A glutamate on one helix of the target, a GA-like domain-containing protein from Staphylococcus, lay where charged, aromatic and aliphatic side chains of a designed nanobody converged. Binding was never measured: every structure and outcome described here was a computational prediction.

Target sequence: VTSPEVNDQDANGVLDTEQLSKAEQAIEAVEQAKSAVDNKLTEITSDGLVNPSEKAELDQLIEALETAKADALTKLNNVPNGTTGKAELQKRLDQIGTVTAPEVNDQD

Starting nanobody: QLQLVESGGGLVQAGGSLRLSCTASGSMRFMGWFRQGPGKEREFVAVILWRDGNTYYVDSVKGRFTISRDNAKNTLYLQMNSLKSEDTAVYYCAALEDFYPDDAYWGKGTRVTVSS

A model of the two together, with the target as the first chain:
Amino acid sequence: VTSPEVNDQDANGVLDTEQLSKAEQAIEAVEQAKSAVDNKLTEITSDGLVNPSEKAELDQLIEALETAKADALTKLNNVPNGTTGKAELQKRLDQIGTVTAPEVNDQD
Amino acid sequence: QLQLVESGGGLVQAGGSLRLSCTASGSMRFMGWFRQGPGKEREFVAVILWRDGNTYYVDSVKGRFTISRDNAKNTLYLQMNSLKSEDTAVYYCAALEDFYPDDAYWGKGTRVTVSS
């Protein structure tokens, strides 16, 4: 019976599976952080006005997204090229897109 | 239009050290180093998140390489210690808005050769 686990057949294969899982978890965190940014951006720009407090809240979410992206890219780059699933994780990360924070137009 | 100029490459014996510098005309959210060894694809080495200074490294260089910056000079550094022959590569400074190589601004590179 061949185990789907590859731990003892190829030391690189064991590391690849663990590294792939870490990369996937990091990419999920990027997706969640991006969703939080997008939701917040929609909320605070719905009337075209952005005050400093709203900008500060959005900036904190963007900073969290930036941190998550750095972590995800790092973990993805620890996965050896050619590992099954790496290319799909790279595409998933690439699809998350960019964010430009709006400028404050505070009337107060 | 961000301009990046690397320096500090050279020939060094295994076990030795080099410090690379990258002078930039500005900064972006992520600034870091990539390298391309003989017959290899360009690979990530290290990145610093410019806002808060947090650093990230590929596992193969952790504990040996240190990325750092001087904000006043818009200069990025890579201190490379305990060099191995597999560290032989052209090292590229990169500035990234979204941490993807396809959207990066790149320097011309500086060659590091580690002799055994």

With each chain numbered sequentially, rather than by an antibody scheme, that glutamate was E66. Binder residues R29, F30 and L49 rested against it, and R29 and R51 formed salt bridges to it. Farther along the helix, binder Y56, F99, F44 and D59 covered the target from K69 to N78, while binder D98 and Y100 reached the region from target L93 to T98. Each round compared one mutation with the baseline, the best design up to that point.

## Round 1: D98N

The D98N variant was predicted to bind more loosely than the baseline. Binder D98 had rested on target loop residue T98, and with asparagine the nanobody could not be placed reliably. Asparagine keeps aspartate's size but lacks its charge, which suggested that the charge mattered.

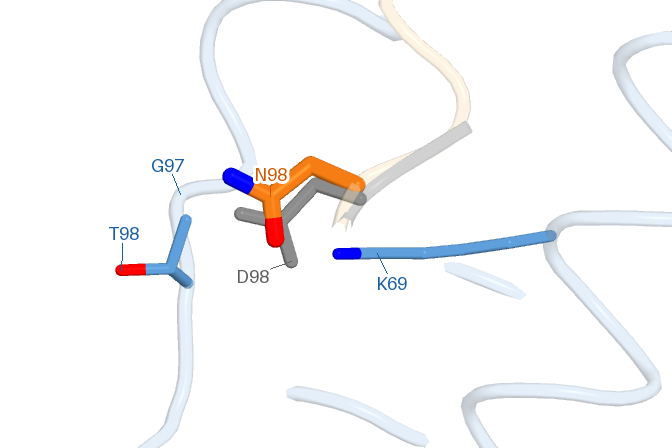
D98N overlaid on the earlier pose near target K69, G97 and T98, with the old side chain gray, the new one orange and target residues blue. Here and below, any dashes link polar atoms that lie close in one sampled model; the discussion ignores those that don't recur across predictions.

## Round 2: F99L

F99L amounted to a predicted upgrade to binding. Leucine lay against target K69 and L73, just as phenylalanine had. The contacts alone did not explain the gain, though a smaller hydrophobic group may have fitted more comfortably between those helical side chains. F99L entered the baseline.

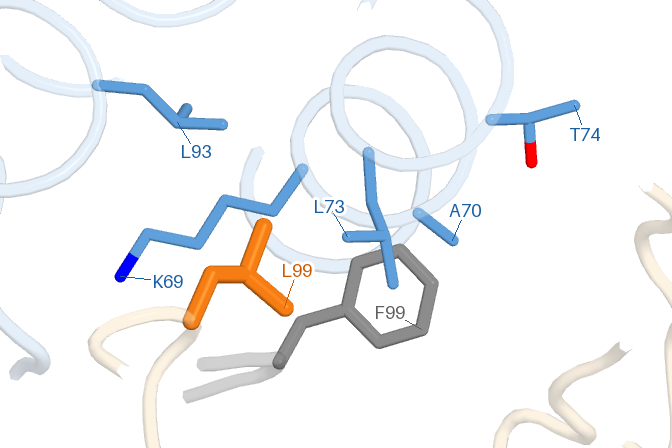
F99L beside target K69, A70, L73 and L93.

## Round 3: D98T

The D98T mutation severely compromised computed affinity. Whereas aspartate had touched target T98, the binder's new threonine made no lasting contact with the target. Threonine is neutral and branches close to the backbone, so both charge and shape may have contributed.

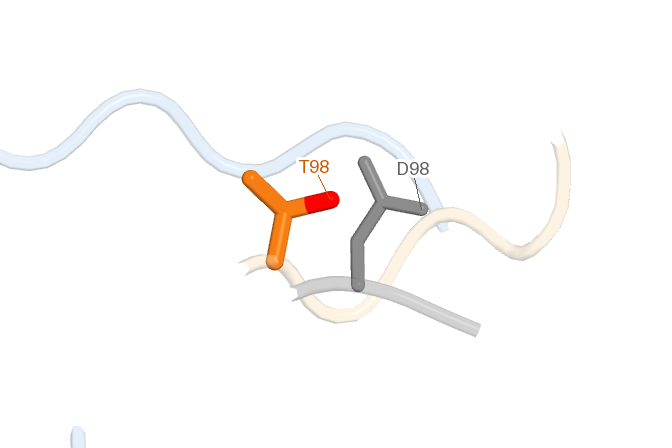
D98T, with the old binder overlaid on the new pose and no target residue near enough to draw.

## Round 4: R29K

The R29K variant was dropped, as it was predicted to bind far worse. Binder R29 had lain along target E66 and formed a salt bridge with it; the lysine variant had no dependable binding orientation. Since both residues are positive, the site probably depended on arginine's broad, flat guanidinium group as well as its charge.

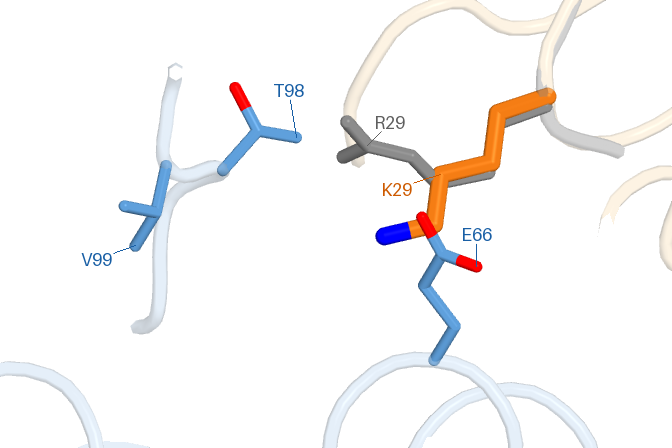
R29K overlaid on the earlier pose near target E66, T98 and V99.

## Round 5: Y56R

With Y56R on the binder, modelled affinity fell far below the baseline. The tyrosine had covered target A70 and D71, and its replacement left the arrangement of the complex uncertain. Arginine could in principle pair with D71, but this patch of helix appeared to favor an aromatic ring.

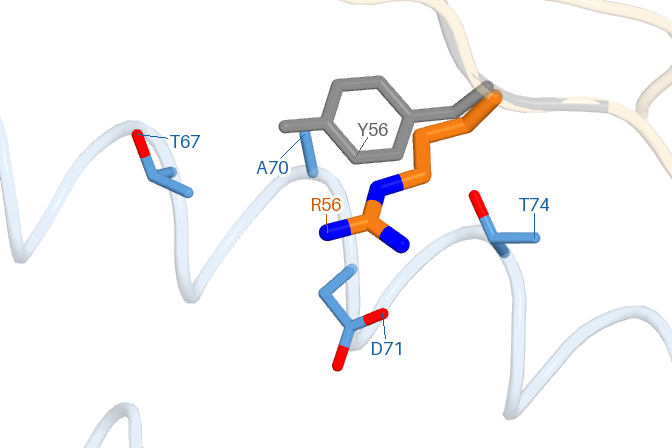
Y56R overlaid on the earlier pose near target T67, A70, D71 and T74.

## Round 6: L49N

L49N was expected to bind much more loosely than the baseline. Binder L49 had pressed against target E66, and no convincing complex emerged with asparagine. Glutamate has a nonpolar stem beneath its charged tip, which leucine probably covered better than a polar amide could.

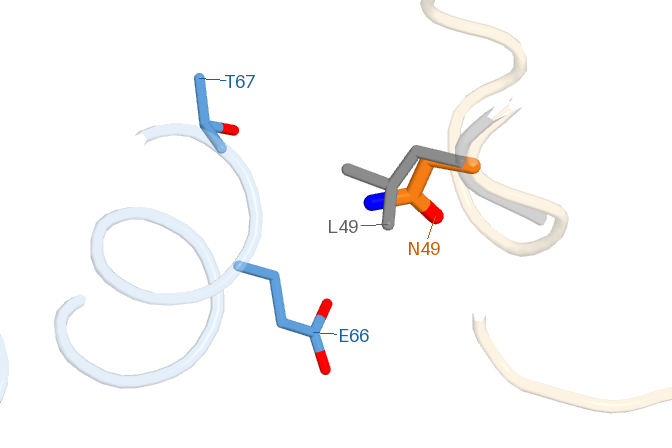
L49N overlaid on the earlier pose near target E66 and T67.

## Round 7: D52N

D52N counted as an upgrade to predicted binding. Aspartate had only grazed target T67, whereas asparagine formed a hydrogen bond to target E63. Elsewhere, binder Y100 gained a hydrogen bond to the backbone of target D94. The amide likely helped by putting a hydrogen bond donor in place of a negative charge beside an acidic surface. D52N joined F99L in the baseline.

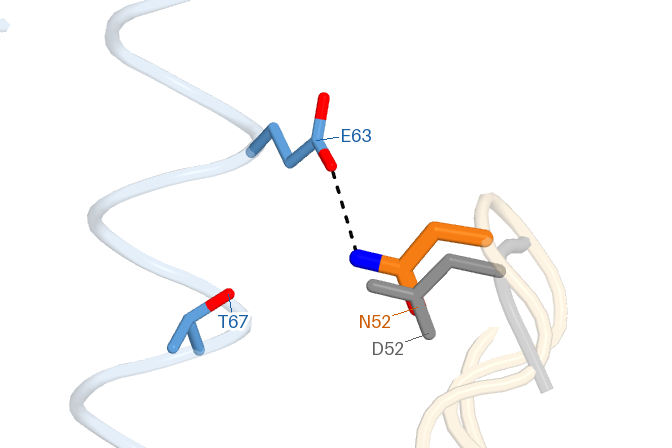
D52N beside target E63 and T67.

## Round 8: N54K

The N54K mutation left computed affinity about the same. Binder N54 had no persistent partner, and lysine merely brushed target T67, suggesting a position at the rim of the interface. Binder Y100 added a hydrogen bond to the backbone of target I96 without evident benefit. The baseline kept N54.

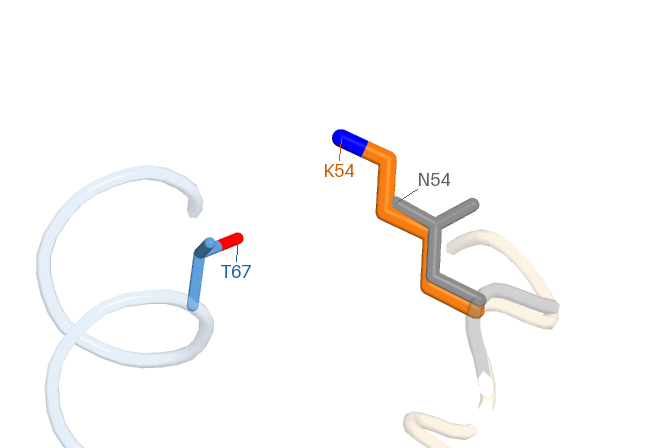
N54K beside target T67.

## Round 9: Y56F

The Y56F variant was a keeper, predicted to bind the target better. Phenylalanine preserved the contacts with target A70 and D71 and extended them to T67. Binder L99 also reached target A70, and binder Y100 gained the hydrogen bond to the backbone of target I96. Removing the hydroxyl may have let the ring settle more closely against the helix. The baseline now carried D52N, Y56F and F99L.

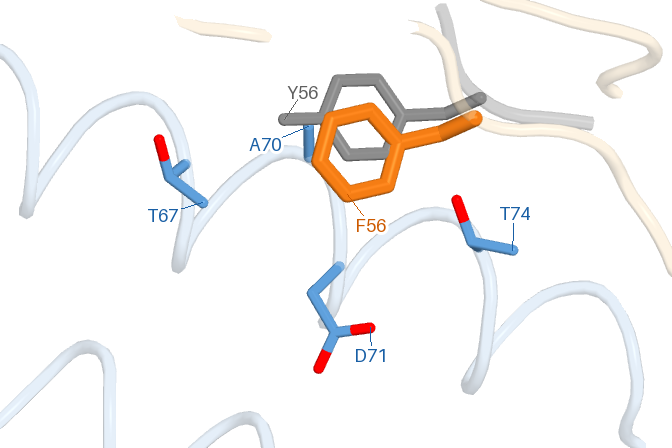
Y56F beside target T67, A70, D71 and T74.

## Round 10: N54K

With N54K on the updated binder, modelled affinity roughly matched the baseline. This time lysine packed against target T67, where asparagine still had no stable contact. Restraining a long, flexible side chain may have cost about as much as the contact supplied, and the mutation was not retained.

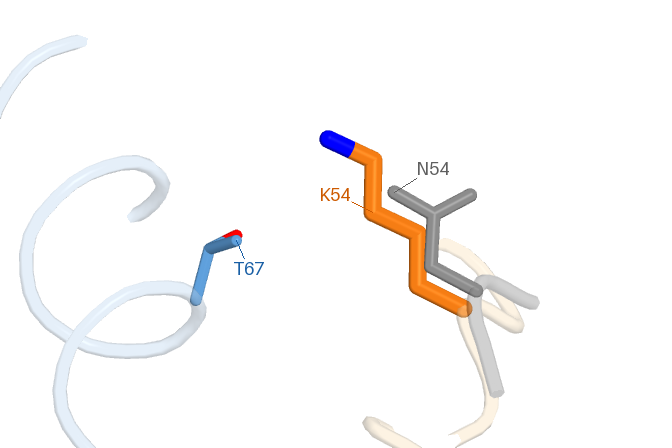
N54K and the neighboring target residue T67.

## Round 11: R51N

R51N was predicted to bind far more loosely than the baseline. Arginine had spanned target E63 and E66, forming a salt bridge with the latter, while asparagine held no consistent contact. The nanobody shifted, binder R29 lost its hydrogen bond to the backbone of target V99, and binder F56 left target T67. Arginine's reach and charge thus seemed to help position the wider interface.

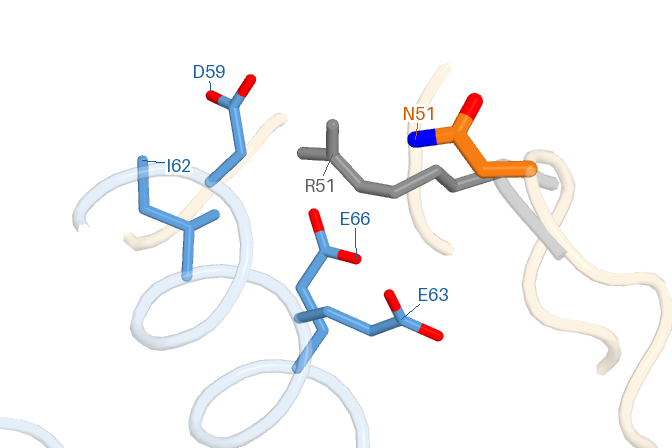
R51N beside target D59, I62, E63 and E66.

## Round 12: Y100R

Y100R was essentially neutral for predicted binding. Like tyrosine, arginine lay against target D94 and hydrogen bonded to its backbone. The bond to target I96 disappeared, while binder E97 gained a backbone hydrogen bond to target T98. These changes may have balanced, implying that the ring itself was dispensable. Y100 stayed in the baseline.

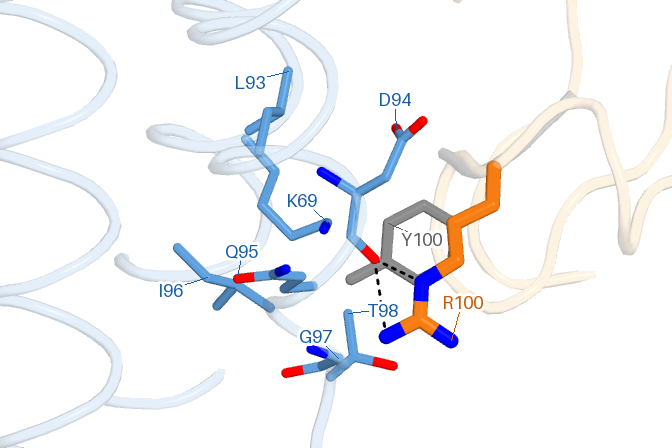
Y100R beside target K69 and the stretch from L93 to T98.

## Round 13: D98S

The D98S mutation sharply reduced modelled affinity. In this baseline, binder D98 formed a salt bridge with target K69 besides touching target T98. Serine scarcely reached K69, and the packing of binder R51 on target E63 and binder F56 on target T67 was lost. A short, neutral side chain apparently could not replace the carboxylate.

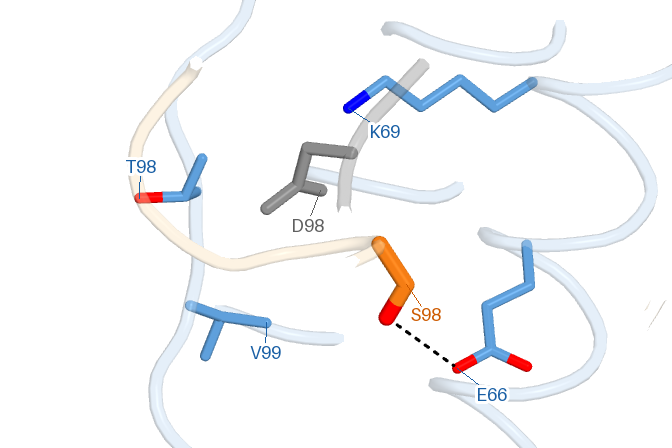
D98S beside target E66, K69, T98 and V99.

## Round 14: F30N

The F30N variant brought no clear gain or loss in predicted binding. Phenylalanine had leaned on target E66, which asparagine only skimmed. Binder R29 lost its salt bridge to E66 and its hydrogen bond to target V99, and binder L49 traded E66 for target A70. In possible compensation, binder N52 hydrogen bonded to target T67 and binder L99 reached E66. The baseline retained F30.

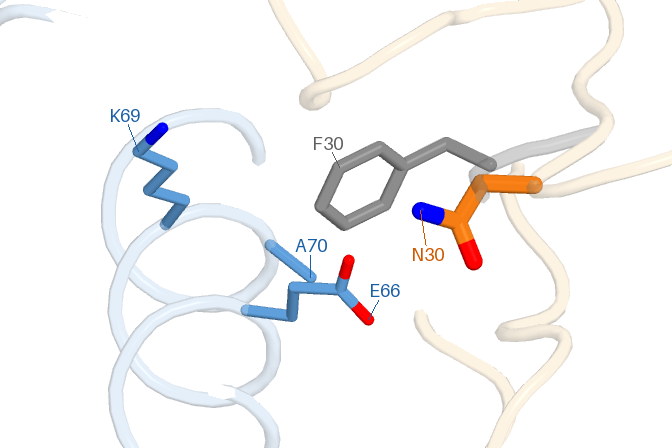
F30N beside target E66, K69 and A70.

## Round 15: D98I

With D98I on the binder, computed affinity decreased steeply from the baseline. Isoleucine preserved the contact with target T98 but could not form the salt bridge to target K69. Binder R51 and F56 lost their packing on target E63 and T67, respectively, and binder Y100 lost its bond to target I96. Every replacement tried here removed the negative charge, making that the likeliest common cause of their poorer outcomes.

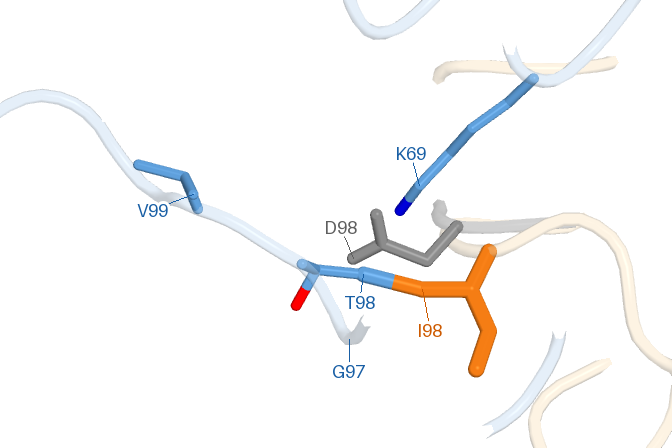
D98I beside target K69, G97, T98 and V99.

## Round 16: L49G

L49G was modelled as a much looser binder than the baseline. Leucine had covered target E66 and T67; without a side chain there, the nanobody's placement became unreliable. Glycine also loosens the backbone, but the similar outcome with asparagine pointed to a shared loss of hydrophobic packing.

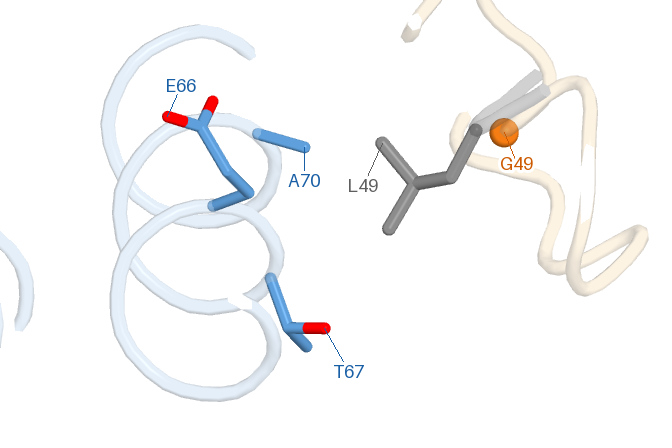
L49G beside target E66, T67 and A70.

## Round 17: F56I

F56I represented a large downgrade to expected binding. The ring had stretched across target T67, A70 and D71, and the isoleucine variant found no well-defined position on the target. Hydrophobicity alone therefore seemed insufficient. Taken with the arginine and tyrosine variants, this suggested a preference for a flat, nonpolar ring.

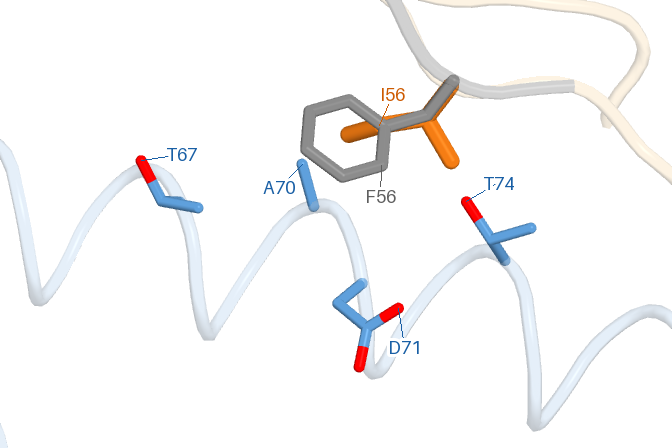
F56I overlaid on the earlier pose near target T67, A70, D71 and T74.

## Round 18: F30K

The F30K mutation greatly compromised predicted affinity. Phenylalanine had contacted target E66, but lysine yielded no trustworthy complex despite its complementary charge. Because asparagine had been tolerated, loss of the ring was unlikely to be the whole explanation. Another positive charge may have been unwelcome near binder R29 and target K69.

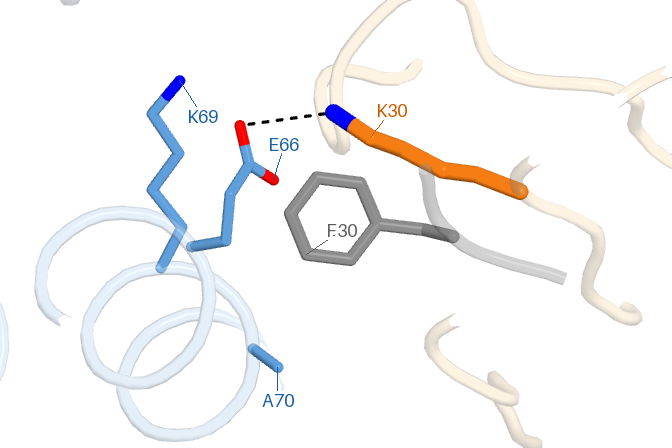
F30K beside target E66, K69 and A70.

## Round 19: L99Y

The L99Y variant was discarded, with far weaker binding predicted. Leucine had nestled against target K69, A70 and L73, whereas tyrosine met target L93 instead. Binder R29 lost its hydrogen bond to target V99, and binder L49 and F56 lost their packing on target E66 and T67, respectively. As leucine had also outperformed phenylalanine, the space probably suited a compact nonpolar group, with tyrosine's hydroxyl adding to the mismatch.

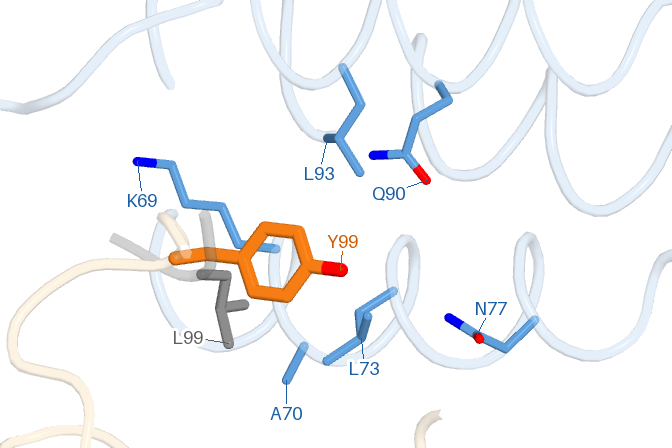
L99Y beside target K69, A70, L73 and L93.

## The resulting design

The best design combined D52N, Y56F and F99L. It was predicted to bind far better than the starting nanobody, and its interface was modelled with confidence.

Final nanobody: QLQLVESGGGLVQAGGSLRLSCTASGSMRFMGWFRQGPGKEREFVAVILWRNGNTFYVDSVKGRFTISRDNAKNTLYLQMNSLKSEDTAVYYCAALEDLYPDDAYWGKGTRVTVSS

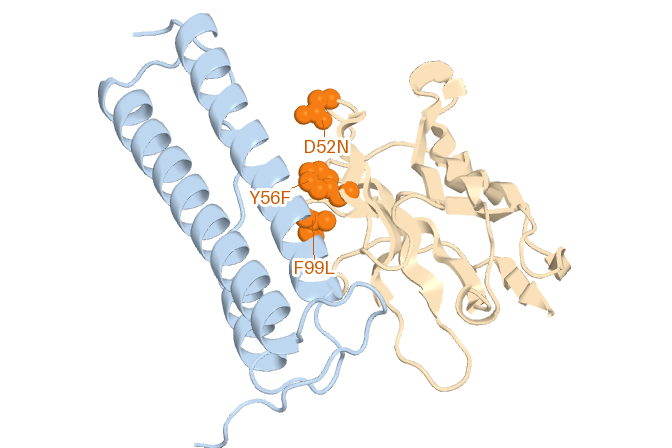
The final complex, with the target pale blue, the binder pale orange and the side chains changed by D52N, Y56F and F99L as orange spheres.

## What the target favored

The predictions favored matched charges: binder arginines at 29 and 51 against target E66, and binder aspartate at 98 against target K69. Near target E63, a neutral amide at binder position 52 did better than an acid. Packing along the helix was best served by binder leucines at 49 and 99 and phenylalanine at 56. Either tyrosine or arginine at binder position 100 could engage the backbone of target D94, and position 54 accepted asparagine or lysine. Binder F44, V58 and D59 contacted the target between L73 and N78 but were never varied.

On the binder, the predictions argued against neutralizing D98, shortening either arginine, making position 49 polar or tiny, removing the ring at 56, or placing an aromatic residue at 99, especially tyrosine. Position 30 tolerated asparagine but not lysine, so even beside an acidic helix, positive charge was favored only at particular positions.